Student: The target is a beta-lactamase hydrolase-like protein phosphatase-like domain-containing protein from Hyphomicrobiales, and the binder is an antibody Fv made of a VH and a VL. Residues are counted sequentially along each chain.
Target sequence: MNINRIADDFAVSPQISPEDVAAVKAAGYKSIICNRPDGEDMGQPEAEIIARAAEAAGLPFRHIPVVSGNITMNDLTDMAAALKELPGPVFAYCRSGGRCTNLYGAIRDRGL
Starting VH and VL, the first template: VH: EVQLVESGGGLIQPGGSLRLSCAASGLTLSKHWMSWVRQAPGKGLEWVSVIYQAGSAEYADSVKGRFTISRDNSKNTLYLQMNSLRAEDTAVYYCARFSNPRDSWGQGTLVTVSS VL: DIQMTQSPSSLSASVGDRVTITCQASQDISFLLNWYQQKPGKAPKLLIYDADKLGTGVPSRFSGSGSGTDFTFTISSLQPEDIATYYCQQSNQIPRTFGQGTRLEIK

The predicted pose of the binder on its target:
């Protein structure tokens, strides 16, 4: 599992499996965000599958799907609100982690 | 008022090493993503590297493996360690913090790689 | 990486002219495009962010428009102090990439 901490309380990762949620918790993350729309690749776990695993482990979960290469103002607003509401440190994933990184960077650029 | 001041540029032979510094005031470097951007003489702007708040970094392919971005939080200073320098690394190097509606950029420091 | 292509690479215009510069991204970047002005010997200055919003202290003669892949920067009435090179930059993803620049001269 490739975790990249890009801020003091925020890290990004490629796609995870339900089995990875225990390791995310063990690494000290207090909540999970999925920035990946369902159905991007064959065999991709649905966000709901990861959400159920997170809830079973006691980690709040949020699905904020972002289309690759097309961050919208609504995406920024939704993500910024989630980061204020969810307990940190926050673990976010998408296909490679890049989308999560770009979304977080856009929030930081705008002081959201 | 944010001020970023680069230093450490100069003339170096190919294969040499140089460390650039960017001293910051009015801005706590460890709370922001900090970047290096370079501009070869008469050419456009090229992103070089970013360091994240937690200290991990990303690099342009052209410098990966040769350059290292780092930060000393106690001195509030950003660094770019440049090894195995090549003629194509000749440029003015800027440190920058990208932010809307106003960026912060230093004045730049010139690195010339020439025999 | 996202490639940014500016047009034209250079132009000359008279004081008072309307100047238009275009920028094309190699993929959809939504509204996440900035315009910079760079005067000789100086660091770049942010003029327009998020395609159409004015940066701090930027005169209203500067404007931007577009979304997706095609963007336009306009100076409505060129002033002598606008001699500079202008760059677009995408901020949709890392690495932040710049257009090759447009050098603007006054006739």
């Amino acid at each position: 599992m490739n975790i990249n901490r890009i801020a003091d309380d925020f890290a990004v990762s490629p796609q995870i499996s339900p089995e990875d949620v225990a390791a995310v918790k063990a690494a000290g993350y207090k909540s999970i965000i999925c920035n990946r729309p369902d159905g991007e690749d064959m065999g991709q776990p649905e966000a709901e599958i990861i959400a159920r695993a997170a809830e079973a482990a006691g980690l709040p979960f949020r699905h904020i799907p972002v289309v690759s290469g097309n961050i919208t103002m609504n995406d920024l607003t939704d993500m910024a609100a989630a980061l204020k509401e969810l307990p940190g440190p926050v673990f976010a994933y998408c296909r490679s982690g890049g989308r999560c990184t770009n979304l977080y960077g856009a929030i930081r650029d705008r002081g959201l | 008022e944010v001020q970023l001041v680069e230093s450490g540029g100069g003339l170096i032979q190919p294969g040499g090493s140089l460390r650039l510094s960017c001293a910051a005031s009015g801005l706590t470097l460890s709370k922001h993503w900090m970047s290096w951007v370079r501009q070869a003489p008469g050419k456009g702007l090229e992103w070089v590297s970013v360091i994240y708040q937690a200290g991990s970094a990303e690099y342009a392919d052209s410098v990966k493996g040769r350059f290292t971005i780092s930060r000393d939080n106690s001195k509030n200073t950003l660094y770019l360690q440049m090894n195995s320098l090549r003629a194509e690394d000749t440029a003015v190097y800027y440190c920058a913090r990208f932010s809307n509606p106003r960026d912060s950029w230093g004045q730049g420091t010139l690195v010339t790689v020439s025999s | 990486d996202i490639q940014m292509t500016q047009s034209p690479s250079s132009l000359s215009a008279s004081v008072g002219d309307r100047v238009t510069i275009t920028c094309q991204a190699s993929q959809d970047i939504s509204f996440l495009l900035n315009w910079y002005q760079q005067k000789p010997g100086k660091a770049p200055k942010l003029l327009i962010y998020d395609a159409d919003k004015l940066g701090t202290g930027v005169p209203s003669r500067f404007s931007g428009s577009g979304s997706g892949t095609d963007f336009t920067f306009t100076i409505s009435s060129l002033q002598p102090e606008d001699i500079a090179t202008y760059y677009c930059q995408q901020s949709n993803q890392i690495p932040r990439t710049f257009g090759q620049g447009t050098r603007l001269e006054i006739k």
Nobody has made or tested any binder discussed here; the structures and the effects on binding are all computed predictions.

Student: Step one is VH Y52E, in CDR-H2. Sort it into one of three bins: stronger binder, weaker binder, or no change.

Tutor: Weaker binder, and by a large margin in the prediction. In the template, Y52 packs its ring against I6, on a target strand, and T101, on a target helix. With E52 the model no longer settles on a dependable placement at the site, so there are no new contacts to read. A likely reason is that a charged carboxylate is a poor replacement for an aromatic ring resting on a greasy isoleucine. The template keeps Y52.

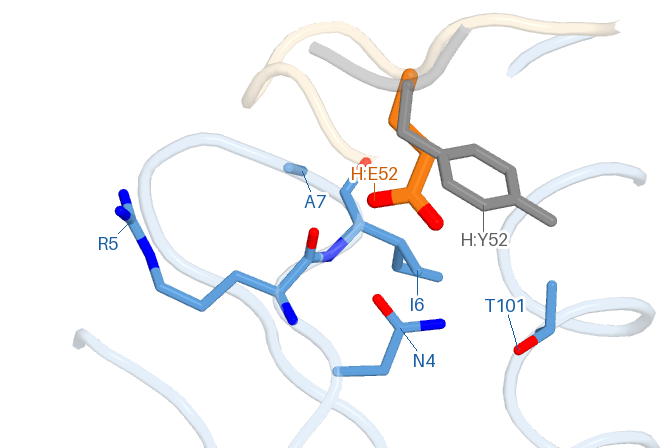
VH Y52E laid onto the earlier design's pose, with the old side chain in gray, the new one in orange and target residues N4, R5, I6, A7 and T101 in blue. Each close-up shows one of several predicted models, with close polar atoms joined by dashes; only those that persist from model to model count as bonds in the text.

Student: Step two stays in CDR-H2 with VH S56T. Does that substitution do anything to binding at all?

Tutor: Yes, it is predicted to strengthen it, and strongly. S56 uses its side chain to hydrogen-bond both N4 and the backbone of R5 on the target's edge strand. T56 keeps the bond to R5's backbone and gives up the one to N4. Nearby, VH A54 gains a backbone-to-backbone hydrogen bond with target I6 and now packs on I6 and A7 as well as R5, while VH W33 loses its hydrogen bond to I6's backbone. The gain probably comes from the closer fit of A54's stretch of the loop along the strand, since T56 itself makes fewer hydrogen bonds than S56 did. S56T joins the template.

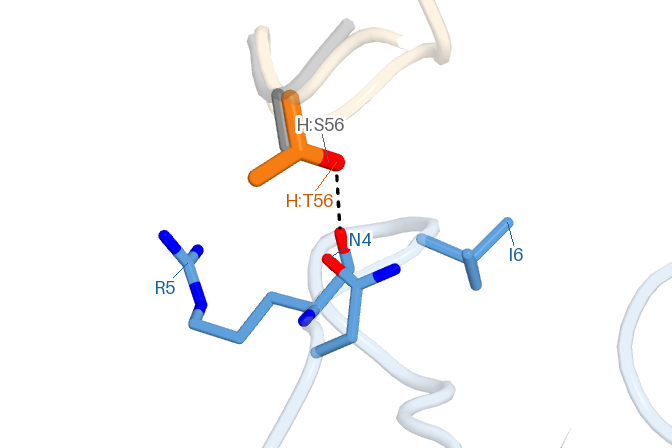
VH S56T beside target residues N4, R5 and I6.

Student: Step three moves to the light chain: VL I94T, in CDR-L3. Does it leave binding unchanged?

Tutor: No, predicted binding goes down, plainly though not drastically. The contact at this position is a hydrogen bond from the VL backbone to target N102, near the start of a helix, and it is present with either residue. So the listed contacts don't explain the drop. One possibility is that threonine, smaller and more polar than isoleucine, is less at home in whatever surroundings the side chain has. I94 stays.

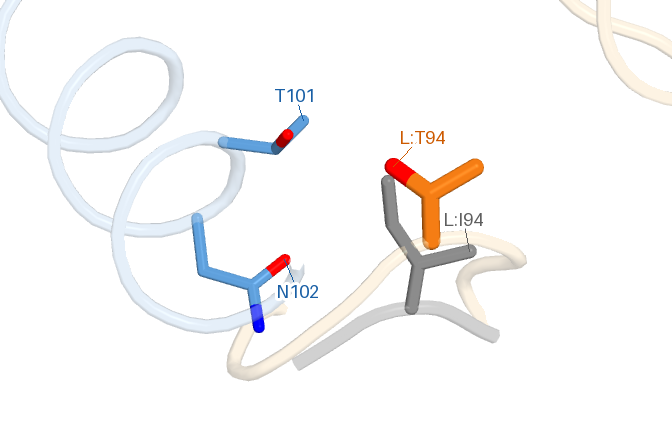
VL I94T beside target residues T101 and N102.

Student: Step four is VH S99Y, in CDR-H3. Does it help or hurt?

Tutor: It helps, according to the prediction, by a clear amount. S99 has only a marginal touch on target D109, close to the end of the target's helix. Y99 packs on D109 and also on G111, the last residue of the target chain shown. The likely reason is size: a tyrosine offers far more surface than a serine, and here that surface meets the target. The template now carries S56T and S99Y.

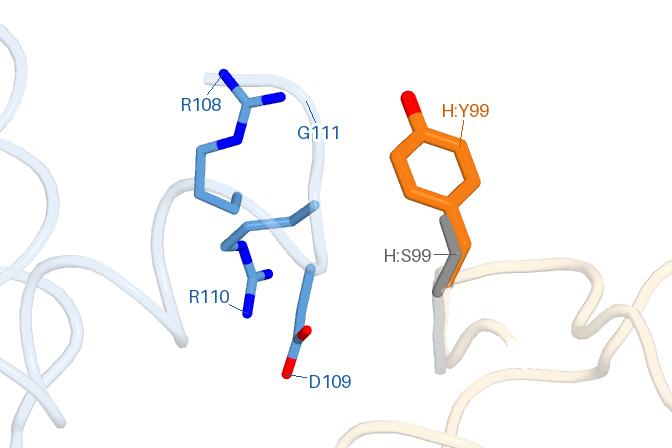
VH S99Y beside target residues R108, D109, R110 and G111.

Student: Step five is VL R96S, in CDR-L3. How does that variant fare against the target compared with the template?

Tutor: It fares far worse in the prediction. R96 forms a salt bridge with target D109, a positive side chain paired with a negative one. Serine has no charge to offer in return, and the modelled complex loses its dependable placement altogether. Losing that charge pair is the probable cause. R96 is retained.

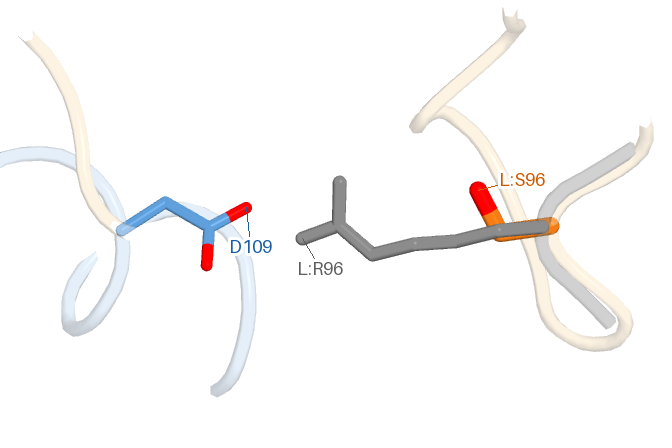
VL R96S laid onto the earlier design's pose, beside target residue D109.

Student: Step six goes back to CDR-H3 with VH F98P, right next to the new Y99. Which bin: stronger binder, weaker binder, or no change?

Tutor: Weaker binder, with a large predicted loss. The contacts give little warning of it. F98 has only a slight touch on target D109, and P98 has much the same. There is even a new hydrogen bond elsewhere, from the backbone of VL N92 to target N102. Since direct contact doesn't account for the result, the effect may be on the loop: proline restricts the backbone, and it also removes an aromatic ring. That remains a guess. F98 stays.

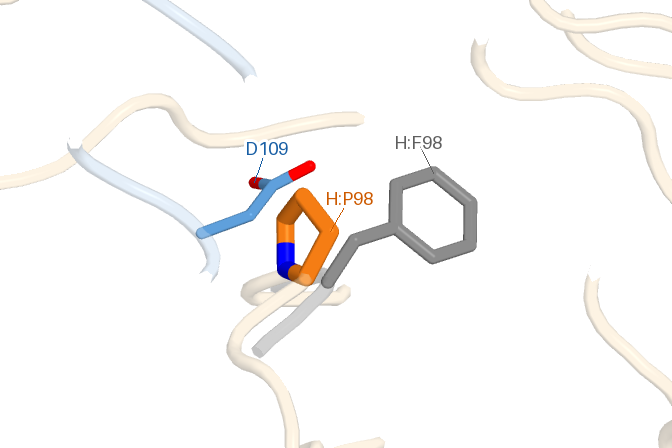
VH F98P beside target residue D109.

Student: Step seven makes two substitutions together in the light chain: VL D28L, in CDR-L1, plus VL D52N, in CDR-L2. Do they do anything to binding?

Tutor: Yes, the pair is predicted to strengthen it, by a clear amount. D28 packs on N70 in a target loop; L28 packs on the neighbouring G69 instead. Position 52 has no steady contact with the target before or after. Around them, VL S30 gains a backbone-to-backbone hydrogen bond with G69, while VL N92 loses its side-chain hydrogen bond to G69's backbone. Swapping a charged residue for a greasy one beside a glycine may favour this closer approach to the loop, but the two substitutions were never separated, so neither can take the credit alone. Both enter the template, alongside S56T and S99Y.

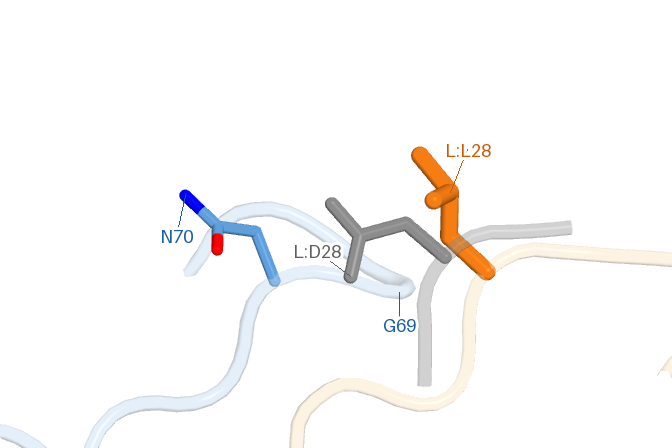
VL D28L beside target residues G69 and N70.

Student: Step eight is VH Y99F, which takes the hydroxyl off the tyrosine brought in at step four. Does it leave binding unchanged?

Tutor: Yes, essentially unchanged in the prediction. On the current template Y99 packs on target D109, R110 and G111, and F99 packs on the same three. That suggests the aromatic ring does the work here and the hydroxyl adds little. With no advantage to F99, the template keeps Y99.

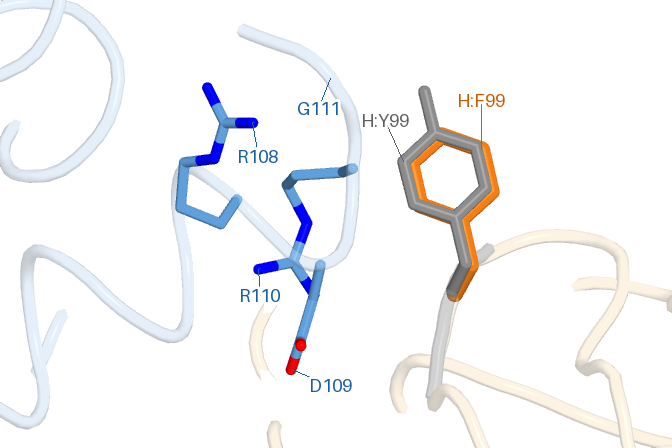
VH Y99F beside target residues R108, D109, R110 and G111.

Student: Step nine pairs VL I29M with VL L32F, both in CDR-L1. Do they help or hurt?

Tutor: Neither; the pair is predicted to bind about as well as the template. I29 has only a light touch on target G69, and M29 is the same. L32 packs on target I71, while F32 reaches further, packing on I71, L76 and A106. The extra greasy contact brings no visible gain, and the contacts don't say why. Because the two came together, a small benefit from one could also be hiding a small cost from the other. Neither is carried forward.

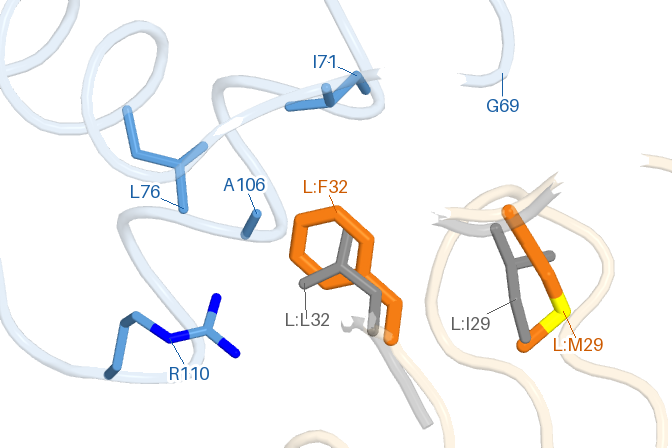
VL I29M and L32F beside target residues G69, I71, L76, A106 and R110.

Student: Step ten brings back VL R96S, now on a template that also has D28L and D52N. How does the variant fare this time?

Tutor: It again fares far worse in the prediction. The salt bridge from R96 to target D109 disappears, and once more the model finds no dependable placement. The changes made to the light chain since step five don't compensate, which fits the idea that this charge pair is central. R96 stays.

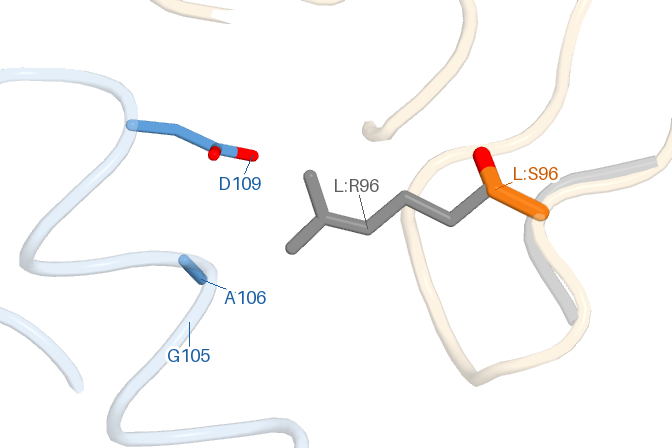
VL R96S laid onto the earlier design's pose, beside target residues G105, A106 and D109.

Student: Step eleven is VH T56I, at the position changed in step two. Stronger binder, weaker binder, or no change?

Tutor: Weaker binder, a plain predicted loss. T56 hydrogen-bonds the backbone of target R5 through its side chain. I56 has a similar branched shape but no hydroxyl, so that bond goes, and the residue packs on N4 and R5 instead. The packing apparently doesn't make up for the missing hydrogen bond. T56 stays.

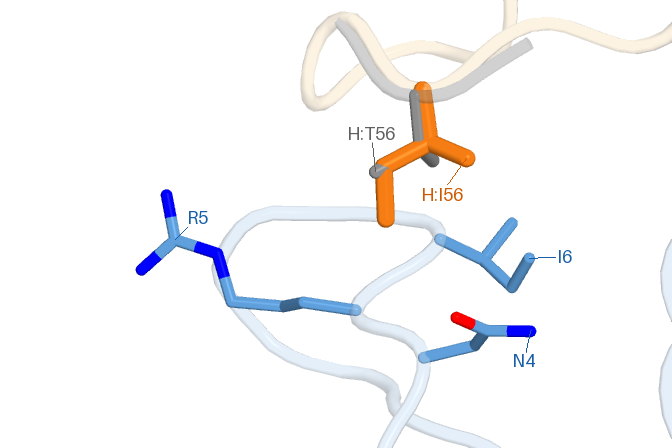
VH T56I beside target residues N4, R5 and I6.

Student: Step twelve combines VH Y99V, in CDR-H3, with VL D50N, in CDR-L2. Does the pair do anything to binding?

Tutor: Yes, it is predicted to weaken it severely. Y99 packs on target D109, R110 and G111, but V99 only grazes R108 and D109. On the other chain, D50 makes a salt bridge with target R110; N50 keeps a hydrogen bond to R110 without the charge. VL S30 newly packs on I71, and the backbone of VL N92 gains a hydrogen bond to N102, yet neither rescues the design. Losing the ring and losing the charge are both plausible causes, and this step can't divide the blame. The template keeps Y99 and D50.

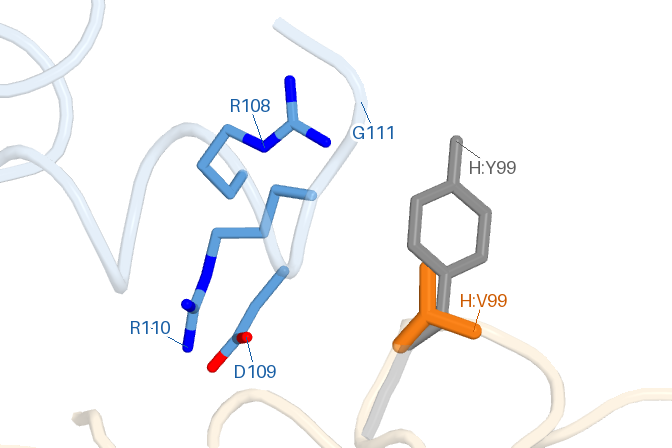
VH Y99V beside target residues R108, D109, R110 and G111.

Student: Step thirteen is VL F31I, in CDR-L1, plus VL R96W, in CDR-L3. Does that leave binding unchanged?

Tutor: No, predicted binding goes down, and far down. F31 packs on T72 and M73 of the target, and R96 holds its salt bridge with D109. With I31 and W96 together, the model has no dependable placement for either. Tryptophan is large but carries no positive charge, so it can't replace the salt bridge, and R96S alone was already enough for a collapse of this size. What F31I contributes therefore remains unknown. Both original residues stay.

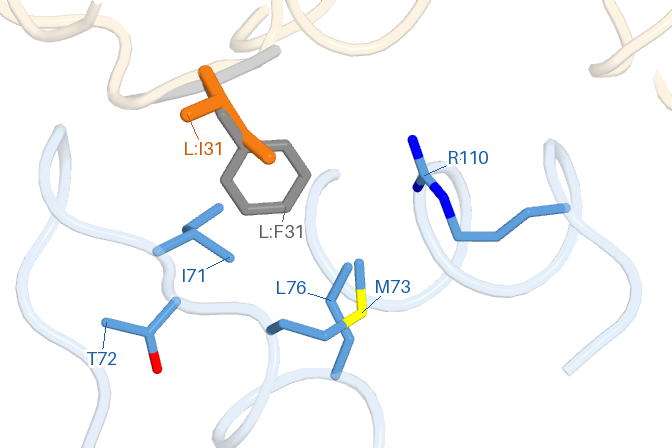
VL F31I laid onto the earlier design's pose, beside target residues I71, T72, M73, L76 and R110.

Student: Step fourteen is VL L32V, in CDR-L1. Does it help or hurt?

Tutor: It hurts, by a plain amount in the prediction. L32 packs on target I71. V32 is shorter, loses that packing and is left with a faint touch on R110. The likely reason is reach: leucine, and phenylalanine in step nine, both get to I71, and valine doesn't. L32 stays.

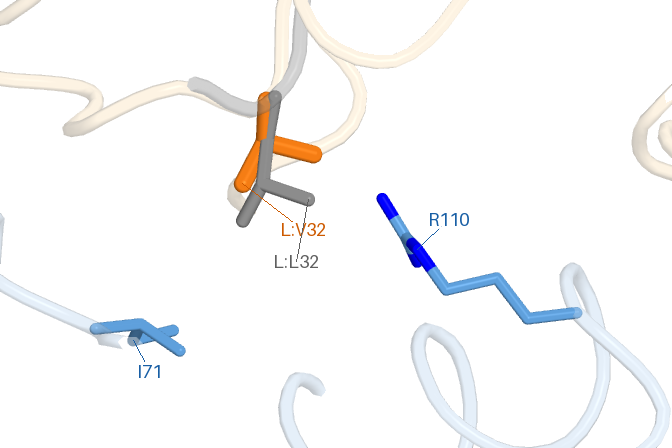
VL L32V beside target residues I71 and R110.

Student: Step fifteen is VH W33E, in CDR-H1. How does the variant fare compared with the template?

Tutor: It fares far worse in the prediction. W33 packs broadly on target I6, T101, Y104 and G105, between the strand and the helix. E33 only brushes Y104, G105 and R108. Having R108 nearby as an opposite charge doesn't save it, presumably because the large aromatic surface is gone. W33 stays.

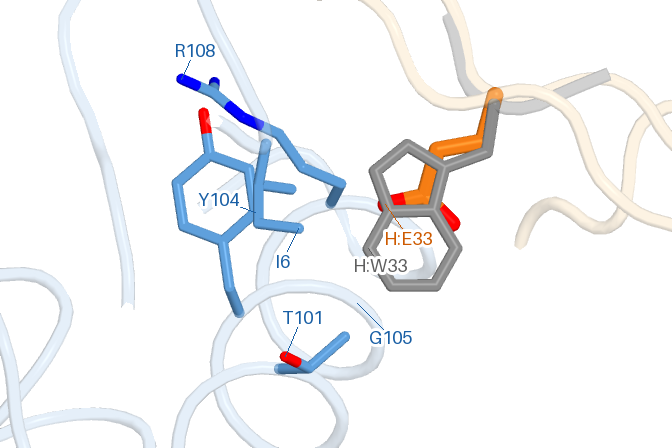
VH W33E beside target residues I6, T101, Y104, G105 and R108.

Student: Which design is the overall best, then?

Tutor: The template from step seven: the starting Fv with VH S56T and S99Y and VL D28L and D52N. It is predicted to bind far better than the start.
Final VH and VL: VH: EVQLVESGGGLIQPGGSLRLSCAASGLTLSKHWMSWVRQAPGKGLEWVSVIYQAGTAEYADSVKGRFTISRDNSKNTLYLQMNSLRAEDTAVYYCARFYNPRDSWGQGTLVTVSS VL: DIQMTQSPSSLSASVGDRVTITCQASQLISFLLNWYQQKPGKAPKLLIYDANKLGTGVPSRFSGSGSGTDFTFTISSLQPEDIATYYCQQSNQIPRTFGQGTRLEIK

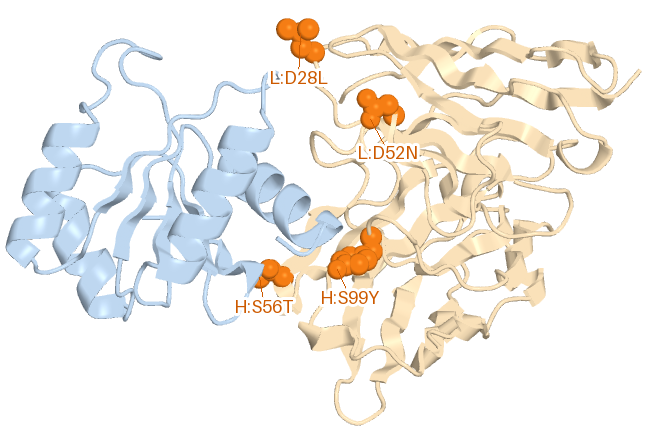
The whole final complex, with the target in pale blue, the binder in pale orange and the side chains that differ from the start as orange spheres.

Student: What does this target want from a binder?

Tutor: On the heavy chain, the predictions favor large aromatics at 33 and 52, resting on target I6 and T101; glutamate fails badly at both. Position 56 wants a hydroxyl for R5's backbone, with threonine ahead of serine and isoleucine behind threonine. Position 99 wants an aromatic ring against the end of the helix, tyrosine or phenylalanine alike. Proline at 98 is best avoided, though the contacts don't show why.

On the light chain, position 96 needs arginine's positive charge for D109; serine failed twice, and tryptophan failed alongside F31I. D50, paired with R110, looks worth keeping, but its replacement was only tried together with Y99V. Position 32 needs a greasy side chain long enough to reach I71, and isoleucine is favored over threonine at 94. Leucine at 28 suits the G69 loop, with the doubt that it arrived together with D52N.